The target is a thioesterase from Actinomycetes.

Target sequence: MDAYGHVNNVVYLRYLEEARVDMLFVHAPTQGASRLAEGVVVAKHEIEYLKPLRFRPEPIRVETWVTRVENASFRLAYEVRDPDVVYARAASVMVPYDLVENRPRRLLPEERKVLETFLEAA

Starting nanobody, numbered sequentially along the chain: AVQLQASGGGFVQPGGSLRLSCAASGFTDSIYAMGWFRQAPGKEREFVSAIDYSGDRIYYADSVKGRFTISRDNSKNTVYLQMNSLRAEDTATYYCAAAGYSLDSGLLKTYWGQGTQVTVSS

The two are predicted to dock like this:
């Protein structure tokens, strides 16, 4: 929170982290892609701050969807918002990771299929 | 090292109840959620339920809504799954899991506990 009672940049990044956990730990496994939650790395973030968000007791909505699926990466988009207002937009490049070999890995066919169910506005 | 110890499995007749526990140790401040997955022989591991560490966000798979309740006790660093109205199709090994970010790398990963067997049969 900044000096004017607004949500600062670091707090936005935490909102994005929570949204990724929801997608990858909860939603992707219910559709059969349980290995995605075992290891992924954020290779790149972009964030655009559109309107100030004041600190408040009401929860903020973070909408997250897939915009692109590649062989060894996928792109997420985010909106931090209320029903009528978008406070921030963001994008991340996600890279699946092999924890045993300690290196990036390719998406499995079942992972690709599940990520494609989240695909929006390509 | 992060450790998750699951317990509370057993044999029960249809319509019965069991309560699973998962005690966590070795965690730092980067764990975002804990939950339960299950795997029946010859089937893929599937999501059952999750709760974030604030307790504000609770999730259930459609197949268990209304019958299972997840809760947590922060003083013991433990999550519970109360399973009521059990059915034969709930028979599986149940795994406790936690989702978090590695402080070293920003890697999102899932930590897994040992399974506990739940068998529902007449």
């Amino acid at each position: 929170m900044d000096a004017y009672g607004h949500v600062n940049n670091v707090v936005y990044l935490r909102y994005l982290e929570e949204a990724r956990v929801d997608m990858l730990f909860v939603h992707a496994p219910t559709q059969g892609a349980s290995r995605l939650a075992e290891g992924v790395v954020v290779a790149k973030h972009e964030i655009e701050y559109l309107k100030p968000l004041r600190f408040r007791p009401e929860p903020i909505r973070v909408e997250t969807w897939v915009t692109r699926v590649e062989n060894a990466s996928f792109r997420l988009a985010y909106e931090v918002r209320d029903p009528d207002v978008v406070y921030a937009r963001a994008a991340s490049v996600m890279v699946p990771y092999d924890l045993v070999e300690n290196r990036p890995r390719r998406l499995l066919p079942e992972e690709r299929k599940v990520l494609e169910t989240f695909l929006e506005a390509a | 090292a992060v450790q998750l110890q699951a317990s509370g499995g057993g044999f029960v007749q249809p319509g019965g109840s069991l309560r699973l526990s998962c005690a966590a140790s070795g965690f730092t401040d980067s764990i975002y959620a804990m939950g339960w997955f299950r795997q029946a022989p010859g089937k893929e591991r599937e999501f059952v339920s999750a709760i974030d560490y604030s307790g504000d966000r609770i999730y259930y798979a459609d197949s268990v809504k209304g019958r299972f309740t997840i809760s947590r006790d922060n003083s013991k660093n433990t999550v519970y799954l109360q399973m009521n109205s059990l059915r034969a199709e709930d028979t599986a090994t149940y795994y406790c899991a936690a989702a978090g970010y590695s402080l070293d790398s920003g890697l999102l990963k899932t930590y897994w506990g040992q399974g506990t067997q739940v068998t529902v049969s007449s």

All structures and binding outcomes described here come from computation, and none has been measured.

The first variant carries D104S, in CDR3 of the binder, and the edit is predicted to be deleterious relative to the starting design, which serves as the reference. Asp104 has no lasting contact with the target, yet with serine in its place the binder can no longer be positioned reliably. The contacts do not explain this, although an aspartate can help shape a loop without touching the partner protein. The edit is not kept.

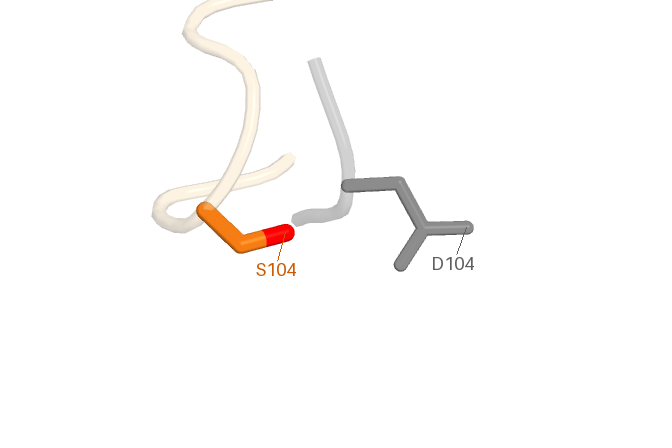
The D104S variant is laid onto the reference pose, with the old side chain in gray and the new one in orange; target residues, blue in these close-ups, are here too distant to be drawn. Dashes in these pictures mark polar contacts in a single prediction; the text counts only contacts that most of the models share.

I58T, in CDR2, is inferior to the reference by the score. It trades a hydrophobic, beta-branched side chain for a smaller, polar one. The binder's Ile58 does not engage the target in any consistent way, but the threonine variant yields no trustworthy model of the complex. The effect may be indirect, since its neighbors Arg57 and Tyr59 both reach the target's Asp22. Isoleucine stays.

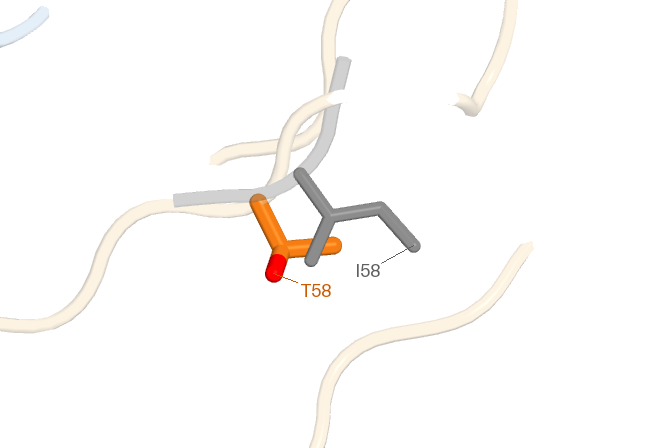
The I58T edit is shown in close-up, with no target residue near enough to appear.

Replacing a CDR3 tyrosine with histidine, Y101H, is predicted to be neutral. The binder's Tyr101 rests against Glu17 and hydrogen-bonds to Arg20, both in a helical stretch of the target, whereas His101 hydrogen-bonds to Glu17. Elsewhere, the binder's Leu108 gives up its packing and backbone hydrogen bond with target Val40 and meets Glu17. Binder Ala99 gains contact with target Val21, and binder Arg45 gains a backbone hydrogen bond to target Ser34. These gains and losses appear to cancel, and the reference keeps its tyrosine.

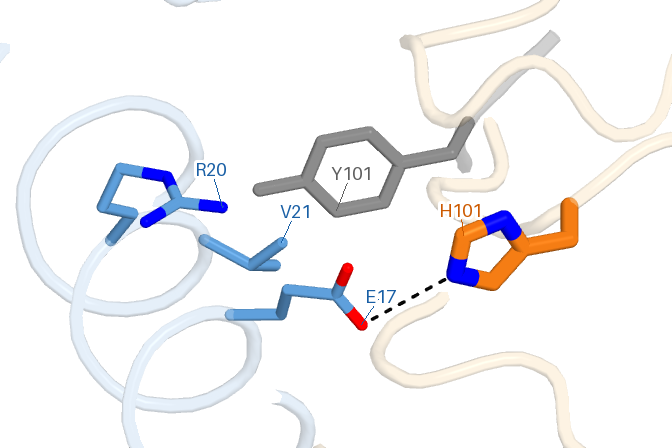
Y101H is shown beside the target's Glu17, Arg20 and Val21.

Glutamine at the same position, Y101Q, is predicted to be damaging. The tyrosine's contacts with target Glu17 and Arg20 have no identifiable replacement, because the placement of the whole binder becomes uncertain. Glutamine can form hydrogen bonds, as histidine can, but it is flexible and has no ring. The comparison suggests that polarity alone is insufficient here, and the variant is set aside.

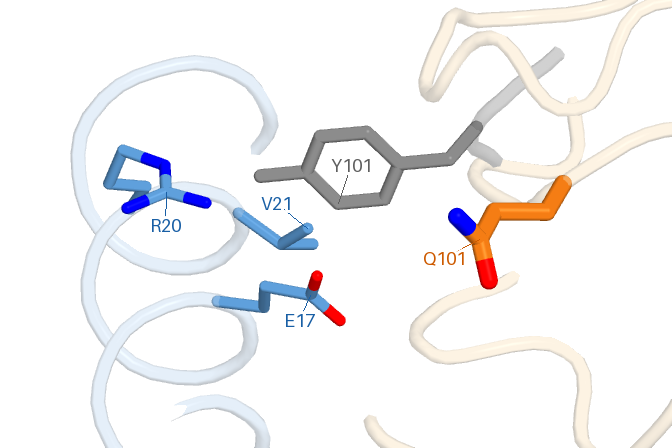
The target's Glu17, Arg20 and Val21 are drawn around the Y101Q edit.

The edit A98Y, near the start of CDR3, is predicted to be deleterious. The binder's Ala98 only grazes the target's Phe25, while the flanking Ala97 and Ala99 both lie against that ring. With tyrosine, no dependable binding arrangement emerges. A plausible reading is that the bulky side chain disturbs the compact surface that receives Phe25. The reference is unchanged.

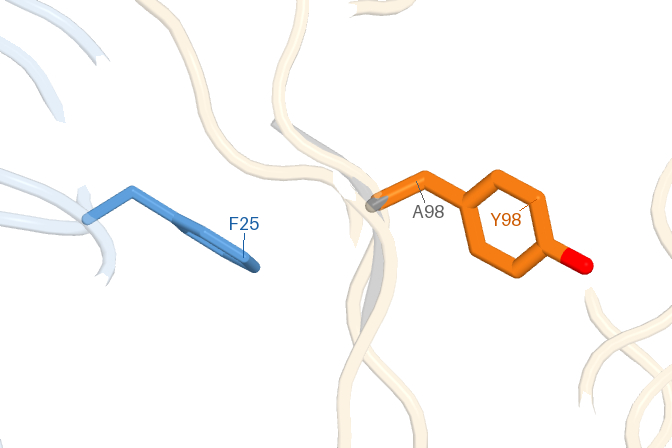
A98Y is shown together with the target's Phe25.

D52S, in CDR2, is predicted to be beneficial. Neither the binder's Asp52 nor the serine that replaces it holds a persistent contact with the target, so the contacts leave the gain unexplained. One possibility is electrostatic: the target presents Glu17, Glu18 and Asp22 to the binder, and removing a negative charge from CDR2 could ease repulsion at a distance. This variant becomes the reference.

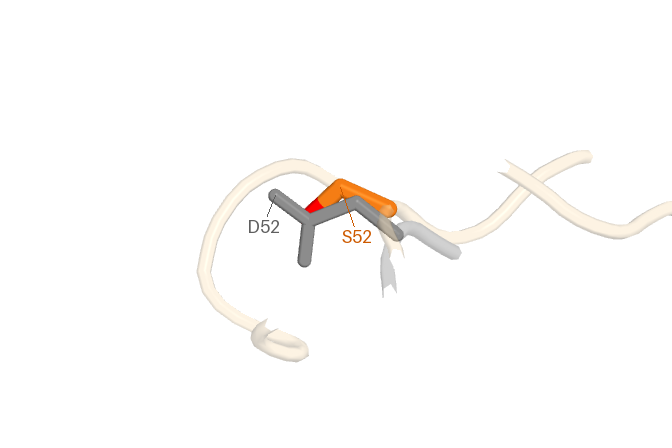
The D52S site is shown, with no target residue within drawing range.

On that background, Y53S in CDR2 is superior by the score. Binder position 53 has no stable contact with the target as either tyrosine or serine. The visible difference lies in CDR1, where Tyr32 now packs against the target's Arg14. Removing a large ring may let the adjacent loop settle closer to the target, though this is only an inference. The reference now carries both D52S and Y53S.

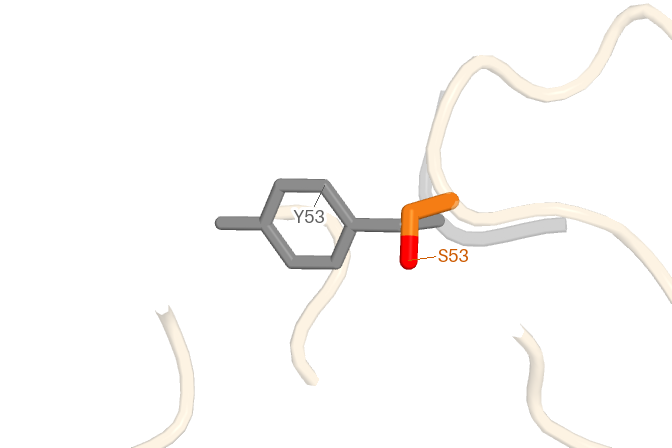
Y53S appears alone, as no target residue lies close by.

The CDR3 edit D104S, applied this time to the updated reference, is predicted to be damaging. Here the complex can be modelled, and neither aspartate nor serine maintains contact with the target. The losses fall on the binder's Tyr101, which gives up its hydrogen bonds to target Arg20 and the backbone of Glu17, along with its packing against Val21. Asp104 may therefore support the loop shape that presents Tyr101, which would fit the setback on both backgrounds. The aspartate is retained.

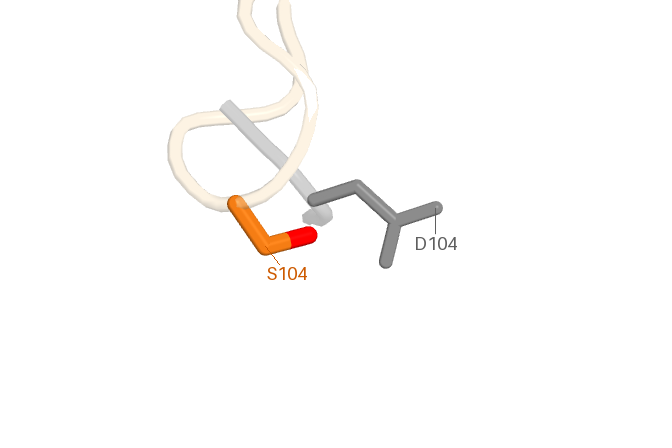
D104S is seen in close-up, without any target residue near enough to draw.

Y101F, which removes only the hydroxyl from the CDR3 tyrosine, is predicted to be strongly deleterious. In the reference, Tyr101 packs against the target's Glu17 and Val21 and hydrogen-bonds to Arg20 and the Glu17 backbone. Phe101 lies against target Glu17 and Val42 but makes neither bond, and a new contact between binder Ala99 and target Val21 does not make up the difference. Taken with the histidine and glutamine variants, this suggests that the charged patch favors a ring and a hydrogen-bonding group in the same side chain. Tyrosine remains in place.

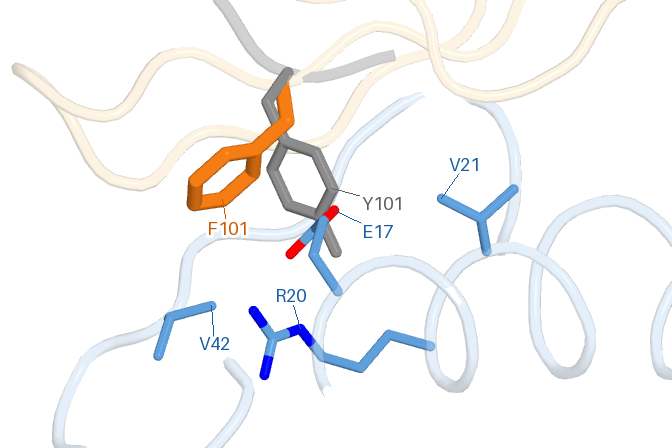
Y101F is shown among the target's Glu17, Arg20, Val21 and Val42.

A variant with A33E, in CDR1, is inferior by the score. The methyl group of the binder's Ala33 sits against the target's Phe25. Glutamate keeps that contact and extends to target Val21 and Asp22, but this brings two carboxylates close together. The binder also loses the packing of Tyr32 against target Arg14 and the bond from Tyr101 to the backbone of target Glu17. Charge repulsion and added bulk probably outweigh the extra contact, and the edit is dropped.

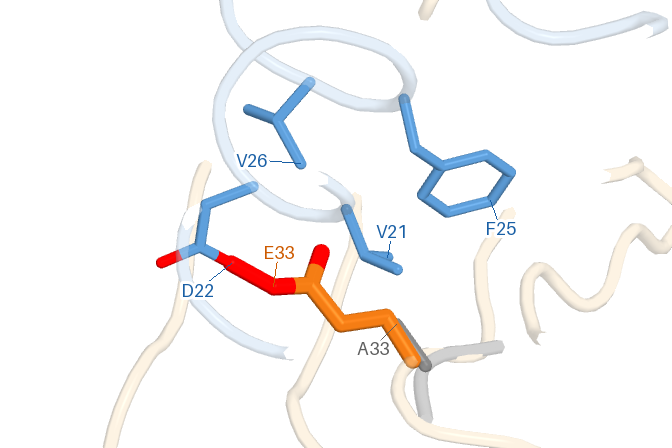
A33E is drawn with Val21, Asp22, Phe25 and Val26 of the target.

In CDR3, K109G is predicted to be severely damaging. The binder's Lys109 leans on Leu99 in a target loop, a contact suited to the long hydrocarbon portion of lysine. The glycine variant cannot be placed on the target with confidence. Besides deleting the side chain, glycine may loosen the backbone between binder Leu108 and Thr110, which form main-chain hydrogen bonds with target Val40 and Ala37, respectively. Lysine is kept.

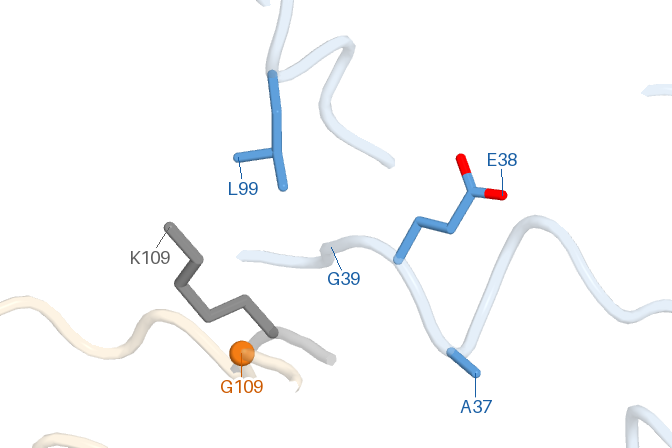
The K109G site is shown with the target's Ala37, Glu38, Gly39 and Leu99.

By the score, the CDR2 variant R57Y is far inferior to the reference. The binder's Arg57 packs against the target's Asp22 and forms a salt bridge with it. Tyrosine instead touches target Glu18 and hydrogen-bonds to the backbone of Val62. Other contacts shift as well: binder Ser52 and Ser54 reach target Glu18, and binder Ala33 meets target Val21. Meanwhile binder Tyr59 loses its hydrogen bond to Asp22, and Tyr32 loses both its packing on target Arg14 and its bond to Glu17. The new contacts seem a poor exchange for a complementary charge on this acidic surface, and arginine stays.

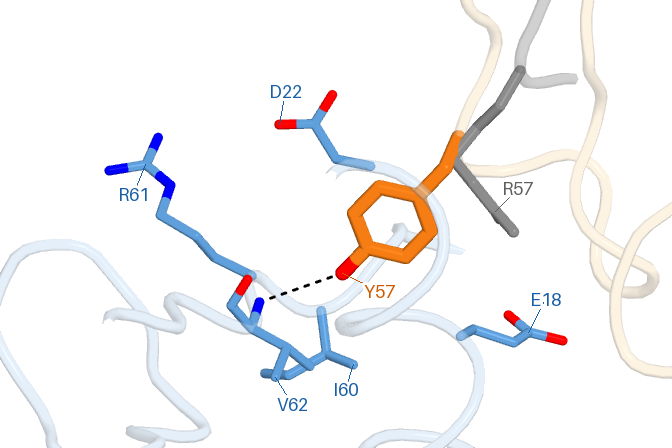
R57Y is shown with target residues Glu18, Asp22, Ile60, Arg61 and Val62.

Y59G, also in CDR2, is predicted to be advantageous. The binder's Tyr59 hydrogen-bonds to the target's Asp22 and packs against Asp22, Val26 and His27, whereas glycine merely brushes Val26 and Thr30. Around the vacated space, binder Phe47 moves from target Val26 to Thr30, and binder Ala50 takes up contact with Val26. Binder Tyr32 gains a hydrogen bond to target Arg14, while binder Phe37 loses contact with target Pro29 and Tyr101 loses its bond to the Glu17 backbone. The tyrosine, despite its own contacts, may have hindered a better overall fit. Y59G joins D52S and Y53S in the reference.

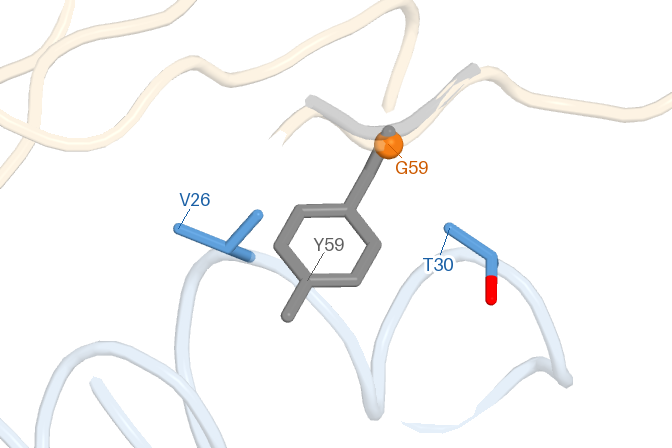
Y59G is shown near the target's Val26 and Thr30, with the previous binder laid onto the new pose.

Methionine in CDR1, A33M, is predicted to be highly deleterious. Where the binder's Ala33 fits against target Phe25, the longer side chain leaves the complex without a reliable geometry. Methionine is uncharged, so repulsion cannot account for both this result and that of glutamate. The simplest shared explanation is a lack of room at position 33, and alanine is retained.

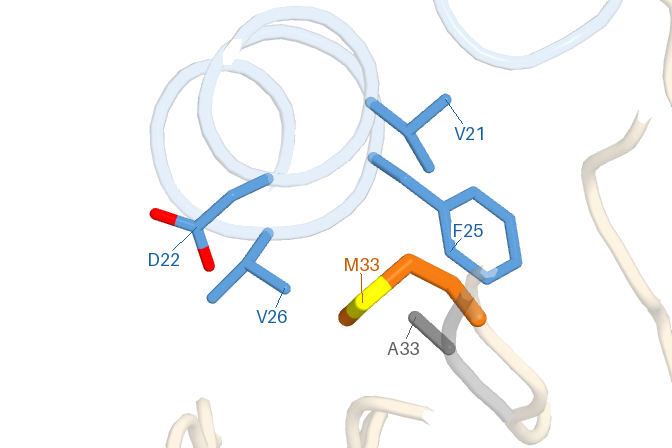
The target's Val21, Asp22, Phe25 and Val26 are drawn beside A33M.

T110I, toward the end of CDR3, is predicted to be damaging. The binder's Thr110 packs against target Glu38 and holds the backbone of Ala37 through both its main chain and its hydroxyl. Isoleucine touches target Phe25, Ala37 and Glu38 but makes neither hydrogen bond. Binder Lys109 also parts from target Leu99, and binder Tyr32 loses its bond to target Arg14. Added hydrophobic contact apparently cannot replace the polar anchoring of this segment, and the edit is not carried forward.

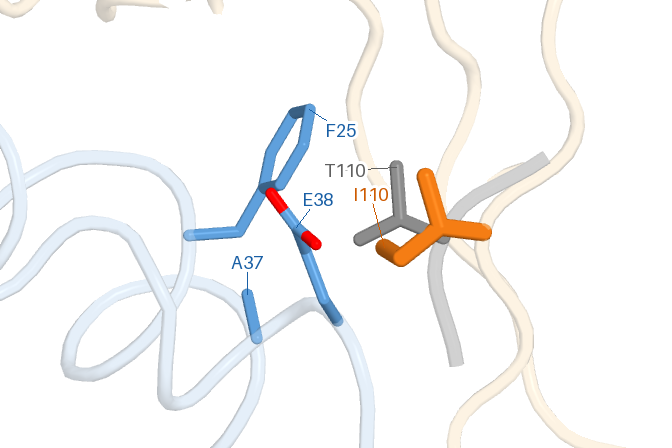
T110I is shown with the target's Phe25, Ala37 and Glu38.

The best design overall combines D52S, Y53S and Y59G. It is far superior to the starting nanobody by the score, and its interface is predicted with confidence.

Final sequence: AVQLQASGGGFVQPGGSLRLSCAASGFTDSIYAMGWFRQAPGKEREFVSAISSSGDRIGYADSVKGRFTISRDNSKNTVYLQMNSLRAEDTATYYCAAAGYSLDSGLLKTYWGQGTQVTVSS

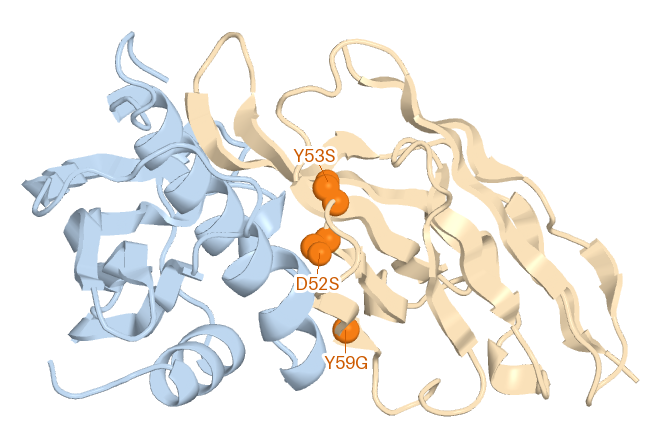
The whole final complex is shown with the target in pale blue, the binder in pale orange and the side chains that differ from the start as orange spheres.

For this target, the predictions favor a binder that surrounds the target's Phe25 with a close-fitting nonpolar surface. Binder Ala33, Ala50, Ala97 and Ala99 provide it together with the framework residue Phe37, while Phe47 covers target Pro29 and Thr30. The charged helical face of the target calls for polar partners: an arginine at binder position 57 for Asp22, a tyrosine at 32 for Arg14 and Glu17, and a hydrogen-bonding ring at 101 for the patch around Glu17 and Arg20, where histidine is tolerated in place of tyrosine. Further along CDR3, Leu107 and Leu108 lie against the target strand at Val40, Lys109 meets target Leu99, and Thr110 bonds to the backbone of target Ala37. Of these roles, those at binder positions 33, 57, 101, 109 and 110 are probed by edits, and the rest are read from the modelled contacts.

In CDR2, the predictions prefer small, uncharged residues at positions 52, 53 and 59. They disfavor bulk at binder positions 33 and 98, a negative charge beside the target's Asp22, glycine at 109, and purely nonpolar replacements for Tyr101 or Thr110. They also favor keeping the binder's Ile58 and Asp104, which appear to matter even without a lasting contact with the target.